Designing an antibody Fv against an anti-sigma factor antagonist

The binder covered a largely helical surface, part hydrophobic and part charged, on the anti-sigma factor antagonist of an Omnitrophica bacterium. All structures and outcomes here were computational predictions, and none was measured.

Target, possibly one domain of the full protein: MWKKFELDTTSIKAGETPIQKVRISGYLDSSTFPQLQEHLNNLMKQGNLHYLLDLEDLDYISSAGLGVLMGILREVREKDGDLKIVNMSEKIERVFYLLGFSRLMKVYASEEEALESFQNPEKSEEEQPEDRF

Starting Fv: VH: EVQLQESGPSLVKPSQTLSLTCSVTGDSITLDLWSWIRKFPGNKLEYMGYIYGNGRTYYHPSLKSRISITRDTSKNQYYLQLNSVTTEDTATYYCASGDFSVWGAGTTVTVSS VL: DIVLTQSPATLSVTPGDSVSLSCRASQSVMERFHWYQQKSHESPRLLIKYATTRASGIPSRFSGSGSGTDFTLSINSVETEDFGMYFCQQLFDRLFTFGGGTKLEIK

The two are predicted to dock like this:
């Protein structure tokens, strides 16, 4: 049984860069995506540019959810911000690949790595290395 | 436009190793999850396993002792090896993209002495 | 393990008929569920992804419905090119289990 859907937002910094960290609990499907989209839209209207989605407590995401996240990511990047995802379970990471989201953003090993990438954006997506291969 | 094509022998003797290649064009294999599937006589489909773009693999538990999936990013190919085959491994083998939208044409492998 | 049971095993119809194919999962797979068509000597063709979304290039006479455990593939006004095997697949866990198939054949 999945956790109850909840959003918990805290303001943090990566160096001097303000980051809105949003923990998403439970599930992202057609019944819950409007709440996430409205929440992130309100944060953007307040002038926030940088977002960290913490998925540690996320049990499920639908294909419609990927579409909403892709739209939000595109919108944030058009405003010269960025949105990053951390703390995916192995199950959610598999879905991330299956739904093609890996083609849009790097999978970070830790929250600390993701936070550092807000300070050094040019070394993230185009430098996905062929390590160990 | 993404295309996948299997290649390898059509006949393998029992106890030998089955080796197949999937050649991918129109996409980089580093960006997706890539699958092997087989169809037995009688129209039963079996998922065999996958390899991520970063080289990590998953194998169906029933095959774990005999299966290996690898890749060569410079050739944009990934590979299936199935050891110690028996006649029960006779099947048509397919490679497929991570969202299963693109499949190879399939290659039929008969295991017979 | 998740088991997918397709019914009926064989469905005999005349072109122009409308039909529904059933697939039942032994536990909820949410919408992590695909439908495929496979004609003789061809590879599987993805028809419906994530229970309800038609794959690129698939005619509108194909539609999918359901979530959780009970899924239906509907074909409105079957055409002669539609005869063949139909498979369901769950993508909820990494076993990616397929159903046993339904054969759609001409009456």
């Amino acid at each position: 049984m999945w956790k109850k859907f909840e959003l918990d937002t805290t303001s943090i910094k990566a160096g001097e860069t303000p980051i809105q960290k949003v923990r998403i609990s439970g599930y992202l499907d057609s019944s819950t995506f409007p709440q996430l989209q409205e929440h992130l839209n309100n944060l953007m209207k307040q002038g926030n540019l940088h977002y960290l989605l913490d998925l540690e407590d996320l049990d499920y995401i639908s294909s419609a959810g990927l579409g909403v996240l892709m739209g939000i990511l595109r919108e944030v990047r058009e405003k010269d911000g960025d949105l990053k995802i951390v703390n995916m379970s192995e199950k959610i990471e598999r879905v991330f690949y299956l739904l093609g989201f890996s083609r849009l953003m790097k999978v970070y090993a830790s929250e600390e790595e993701a936070l550092e990438s807000f300070q050094n954006p040019e070394k993230s997506e185009e430098e996905q290395p062929e390590d160990r291969f | 436009e993404v295309q996948l094509q299997e290649s390898g022998p059509s006949l393998v003797k029992p106890s030998q190793t089955l080796s197949l290649t999937c050649s991918v064009t129109g996409d980089s294999i580093t960006l997706d999850l890539w699958s092997w599937i087989r169809k037995f006589p009688g129209n039963k489909l079996e998922y065999m396993g996958y390899i991520y773009g970063n080289g990590r693999t998953y194998y169906h538990p029933s095959l774990k002792s005999r299966i290996s999936i690898t890749r060569d990013t410079s050739k944009n190919q990934y590979y299936l090896q199935l050891n110690s085959v028996t006649t029960e491994d006779t099947a048509t083998y397919y490679c497929a993209s991570g969202d299963f939208s693109v499949w190879g044409a399939g290659t039929t492998v008969t295991v017979s002495s | 393990d998740i088991v997918l049971t397709q019914s009926p095993a064989t469905l005999s119809v005349t072109p122009g008929d409308s039909v529904s194919l059933s697939c039942r999962a032994s536990q909820s797979v949410m919408e992590r569920f695909h439908w495929y068509q496979q004609k003789s000597h061809e590879s599987p063709r993805l028809l419906i992804k994530y229970a309800t979304t038609r794959a690129s290039g698939i005619p509108s006479r194909f539609s999918g419905s359901g979530s959780g455990t009970d899924f239906t593939l509907s074909i409105n006004s079957v055409e002669t090119e539609d005869f063949g095997m139909y498979f369901c697949q769950q993508l909820f866990d990494r076993l990616f289990t397929f159903g046993g198939g339904t054969k759609l054949e001409i009456k």

Binder residues carry H: for the heavy chain or L: for the light chain, and target residues have no prefix. Numbering is sequential along each chain. Each step made one replacement in the template, the best design up to that point.

1. H:D32G removed a CDR-H1 aspartate that formed a salt bridge with R103. The variant scored above the starting design and became the template. The glycine made a backbone hydrogen bond to S102, while H:L31 lost its own. Glycine's flexibility may have let the loop settle in a way that outweighed the lost charge pair.

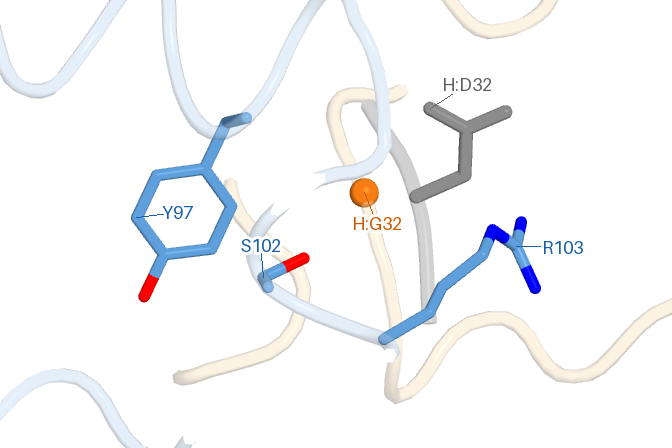
H:D32G with Y97, S102 and R103, showing the old side chain in gray, the new residue in orange and target residues in blue. Only one of the repeated predictions is pictured each time, with dashes for its possible hydrogen bonds; the description keeps to bonds found in a majority of the models.

2. H:R56K exchanged one positive side chain for another in CDR-H2, where arginine paired with E93. It scored level with the template and was not kept. Lysine made the same salt bridge, so either residue apparently served in this setting.

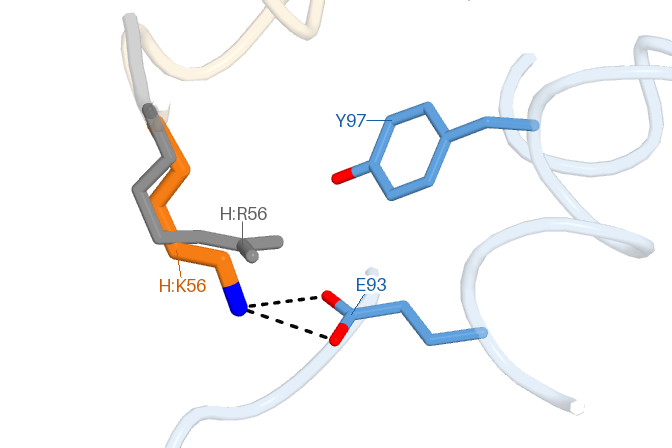
H:R56K with target residues E93 and Y97.

3. H:Y52N put a small amide in place of a CDR-H2 ring that lay against R94 and Y97. This design scored far below the template, and its position on the target could not be predicted confidently. Asparagine probably offered too little nonpolar surface to cover that part of the helix.

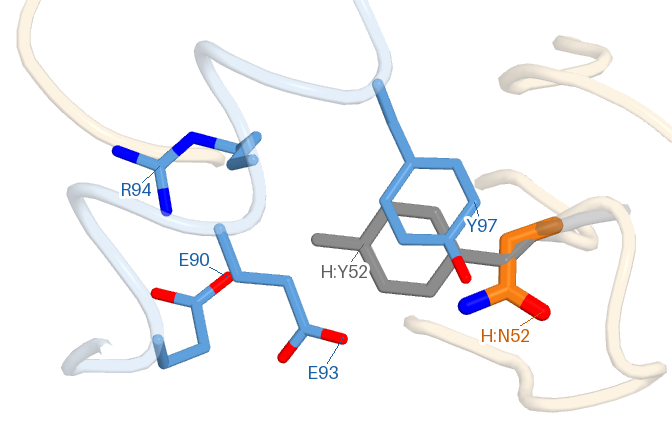
H:Y52N overlaid on the earlier design's pose, with E90, E93, R94 and Y97.

4. In CDR-L3, L:F96Q replaced a phenylalanine that touched R94 and L98. The result was far below the template, with no reliable binding geometry. A flexible, polar glutamine was likely a poor substitute for a ring resting against leucine and the hydrocarbon stem of arginine.

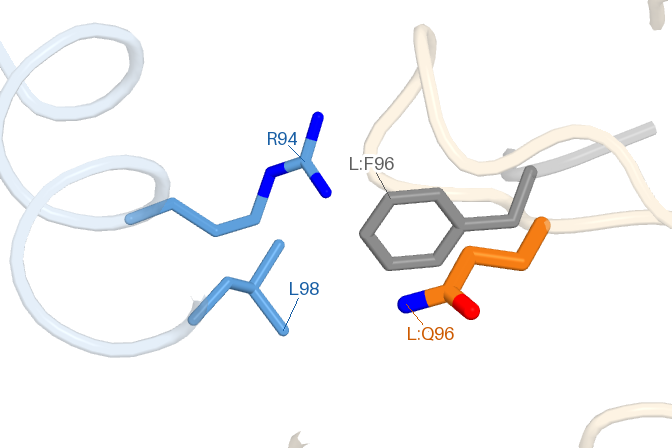
L:F96Q beside R94 and L98.

5. L:M30E introduced a negative charge in CDR-L1, where methionine nestled against W2 and Y60. It scored far below the template, and the modelled complex was uncertain. Methionine fits well against aromatic rings, whereas glutamate would presumably have had to shed water there with little in return.

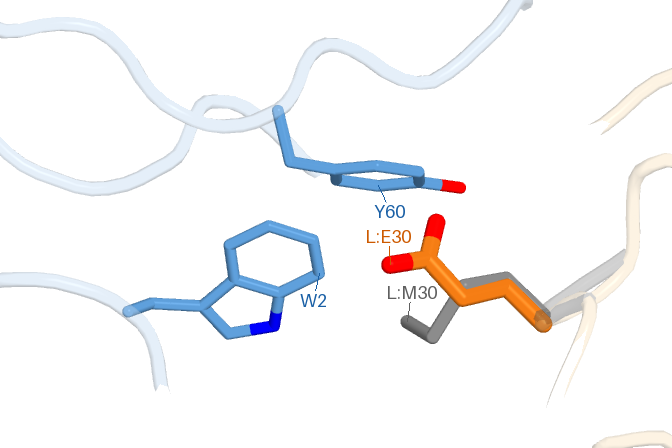
L:M30E placed on the earlier design's pose, near W2 and Y60.

6. H:D27E lengthened by one carbon the CDR-H1 acid that formed a salt bridge with R103. The variant came in below the template. Glutamate kept the bridge and also leaned against R103, so the contacts did not explain the decline. Ordering a more flexible side chain may have carried a cost.

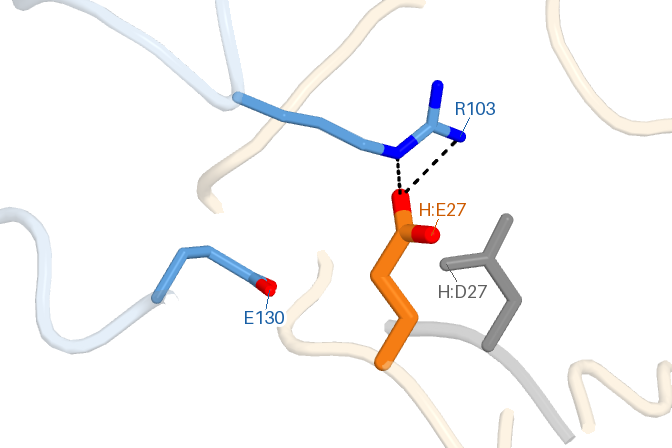
H:D27E with R103 and E130.

7. L:R32N replaced a CDR-L1 arginine that hydrogen-bonded to the backbone of I61 and touched V95. Scoring above the template, it was carried forward. Asparagine formed a hydrogen bond with Y60, while L:F92 gained contact with Y60 and a backbone hydrogen bond to K91. The shorter, neutral residue may have allowed the light-chain loops to fit more closely around Y60.

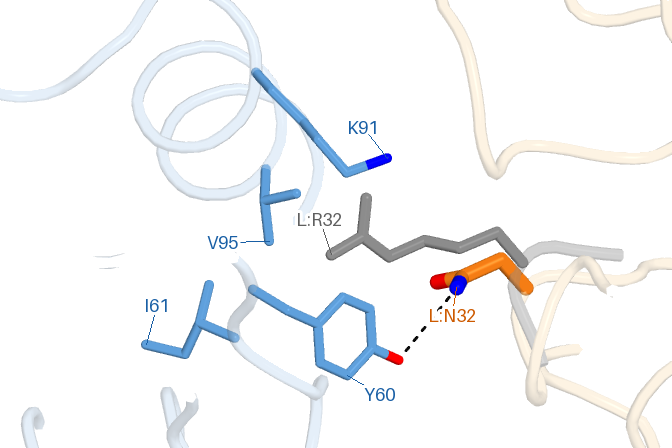
L:R32N among Y60, I61, K91 and V95.

8. H:R56K was tried on the updated template, whose arginine still paired with E93. This time it scored above the template and was kept. Lysine retained the salt bridge, H:Y52 gained a hydrogen bond to E93, H:L33 reached R94, and H:L31 recovered its backbone bond to S102. Meanwhile H:N54 lost a hydrogen bond to Y97, and L:F92 let go of K91. Only L:R32N distinguished this from step 2, which suggested that the value of lysine depended on how the rest of the interface was seated.

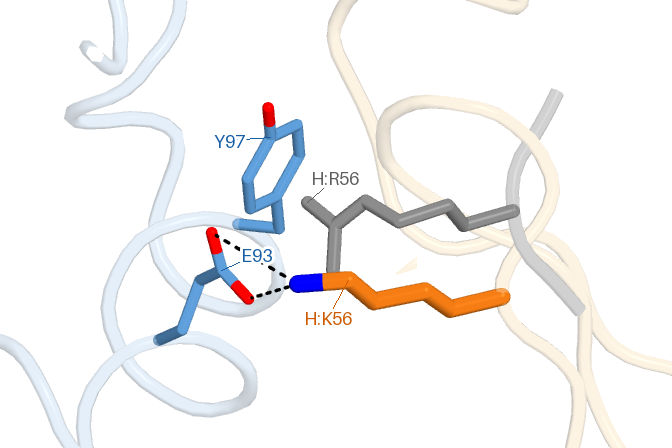
H:R56K next to E93 and Y97.

9. In CDR-L2, L:Y50H gave a smaller, more polar ring to a position touching S63 and L99. The two designs scored about alike, and the template stayed. Histidine reached only S63, suggesting that this particular contact with L99 contributed little.

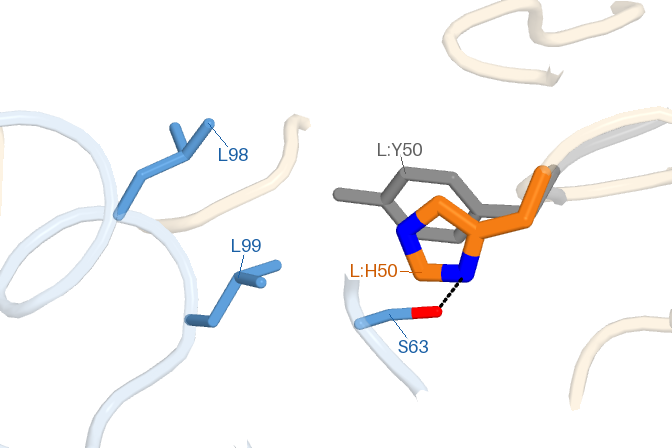
L:Y50H with S63, L98 and L99.

10. H:Y50L replaced a CDR-H2 tyrosine that hydrogen-bonded to E90 and rested on R94. The design fell far below the template and could not be placed on the target with confidence. Leucine lacked both the hydroxyl and the flat aromatic face, and either loss could have been responsible.

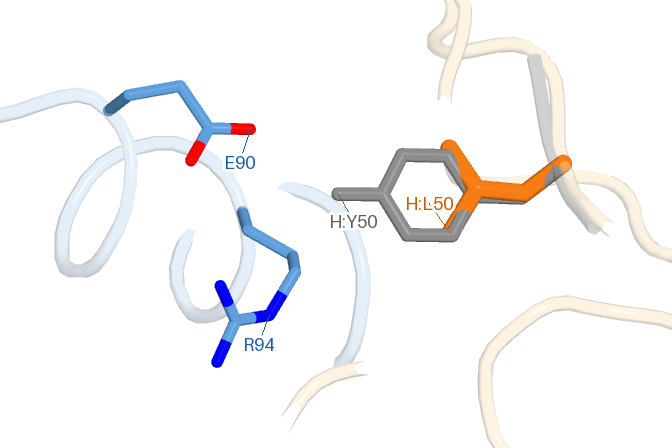
H:Y50L superimposed on the earlier design's pose, with E90 and R94.

11. H:L31R added a positive charge in CDR-H1, where leucine lay against R103 and bonded through its backbone to S102. It scored far below the template. Arginine found a salt bridge with E127 but also sat against the like charge of R103. Elsewhere, L:R94 came close to the target's R94, H:Y52 lost contact with E93, and H:L33 left R94. Repulsion and these losses probably outweighed the new bridge.

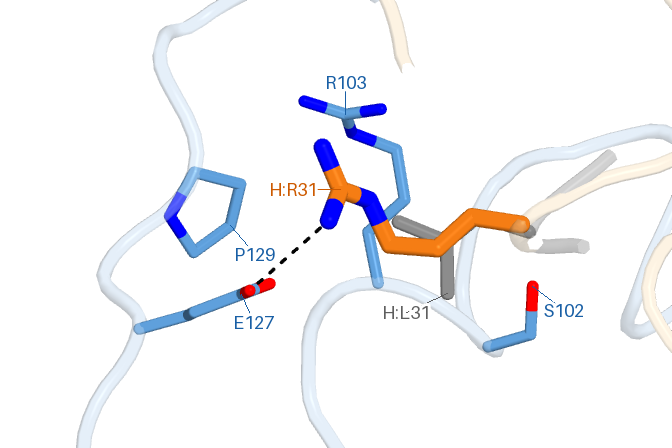
H:L31R with S102, R103, E127 and P129.

12. H:F100Y added a hydroxyl to a CDR-H3 ring that only grazed L98. This replacement scored far below the template. Tyrosine made no lasting target contact, the S102 bond shifted from H:L31 to H:G32, H:L33 lost R94, and H:Y52 lost its hydrogen bond to E93. The direct contacts did not account for so large a drop, though the hydroxyl may have disturbed packing within the Fv.

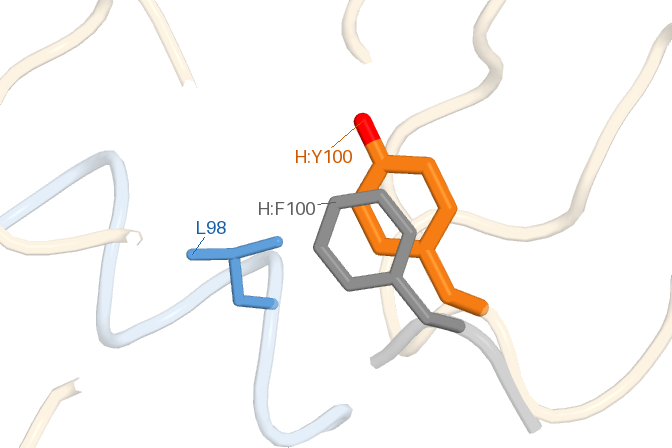
H:F100Y near target residue L98.

13. H:Y52L put an aliphatic side chain where tyrosine now touched E93 and Y97 and hydrogen-bonded to E93. The variant scored above the template and took its place. Leucine still touched both residues. H:N54 gained a hydrogen bond to E93 and contact with Y97, and H:K56 settled against E93, although H:L33 lost R94. Taken with step 3, this suggested that the position needed nonpolar bulk more than a ring, and that a neighbour could supply the hydrogen bond.

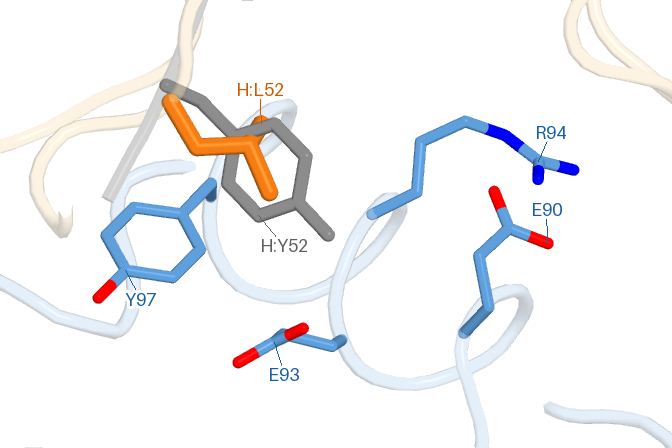
H:Y52L alongside E90, E93, R94 and Y97.

14. H:L31Y swapped the leucine lying against R103 for an aromatic residue. It scored on a par with the template and was not adopted. Tyrosine also lay against R103, and L:F92 regained its backbone bond to K91. The position seemed to tolerate size, making charge the likelier problem in step 11.

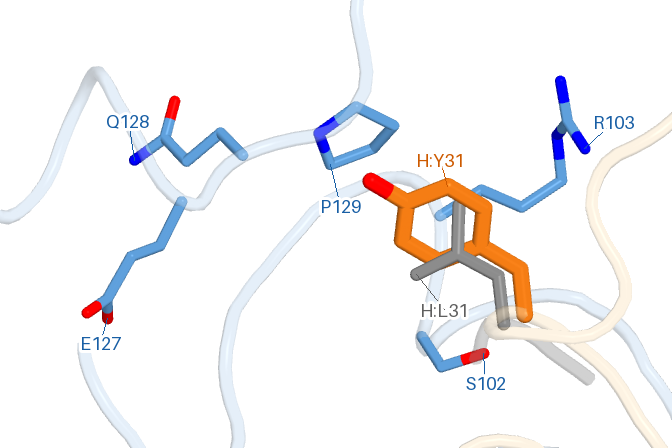
H:L31Y with S102, R103, E127, Q128 and P129.

15. H:G98L added a side chain in CDR-H3, where glycine made only glancing contact with the target's L98. The design scored about the same, so glycine remained. Leucine found no consistent partner on the target, although H:F100 now rested on L98. The added bulk apparently did little for the interface.

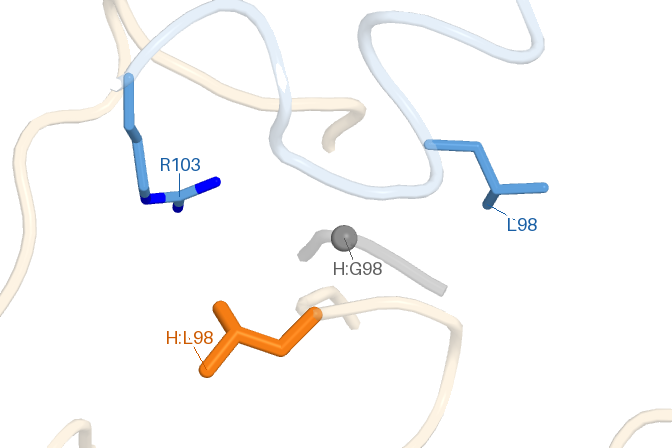
H:G98L with target residues L98 and R103.

16. L:L91F enlarged a CDR-L3 leucine that just brushed L98. The variant scored below the template. Phenylalanine made fuller contact with L98, which left the decline unexplained. The ring may have crowded neighbouring binder residues.

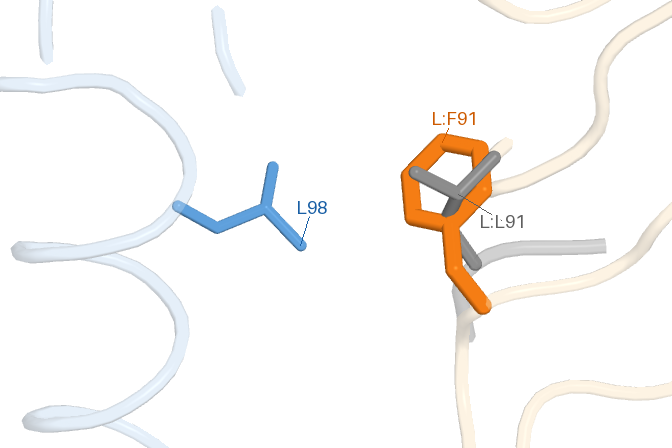
L:L91F beside target residue L98.

17. H:L33W placed a large indole in CDR-H1, where leucine fitted against Y97 and L98. It scored far below the template, and no dependable arrangement of the complex emerged. Tryptophan was probably too bulky for a space that leucine already filled.

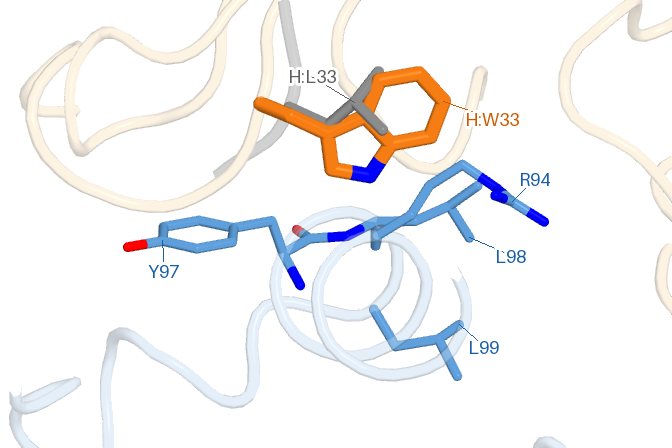
H:L33W overlaid on the earlier design's pose, with R94, Y97, L98 and L99.

The best design was the template from step 13, which combined H:D32G, H:Y52L, H:R56K and L:R32N. It scored far above the starting Fv, and its interface was predicted with confidence.

Final Fv: VH: EVQLQESGPSLVKPSQTLSLTCSVTGDSITLGLWSWIRKFPGNKLEYMGYILGNGKTYYHPSLKSRISITRDTSKNQYYLQLNSVTTEDTATYYCASGDFSVWGAGTTVTVSS VL: DIVLTQSPATLSVTPGDSVSLSCRASQSVMENFHWYQQKSHESPRLLIKYATTRASGIPSRFSGSGSGTDFTLSINSVETEDFGMYFCQQLFDRLFTFGGGTKLEIK

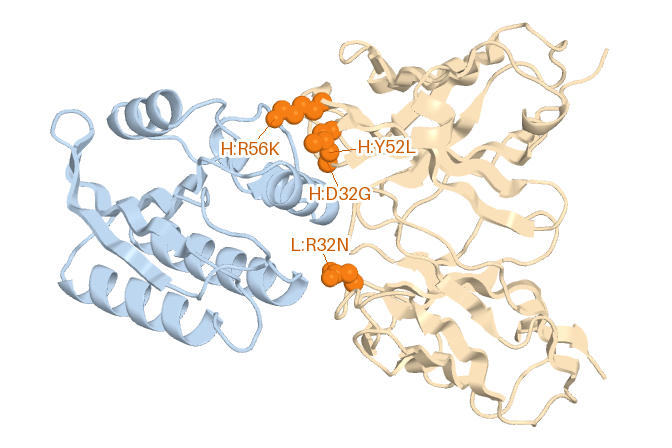
The whole final complex, with the target in pale blue, the binder in pale orange and side chains that differ from the start as orange spheres.

The predictions favored a binder that covered the helical residues R94, Y97 and L98 with well-fitted nonpolar side chains: leucine at H:33 and H:52, and phenylalanine at L:96. Tyrosine was preferred at H:50, where it both touched R94 and bonded to E90. At the loop residues W2 and Y60, the favored arrangement had L:M30 and L:F92 against the rings and a short amide at L:32 bonding to Y60.

Around these patches, the best model paired opposite charges: H:D27 with R103, H:K56 with E93, and L:R94 with E90. That last pair, like the contacts of L:F92 and the backbone bond between H:D99 and L98, was never tested by replacement. Near R103, the predictions favored glycine at H:32 and an uncharged leucine or tyrosine at H:31. They argued against a positive charge beside R103, a longer acid at H:27, amides or acids at the hydrophobic contacts, a hydroxyl on H:F100, and large rings at H:33 or L:91.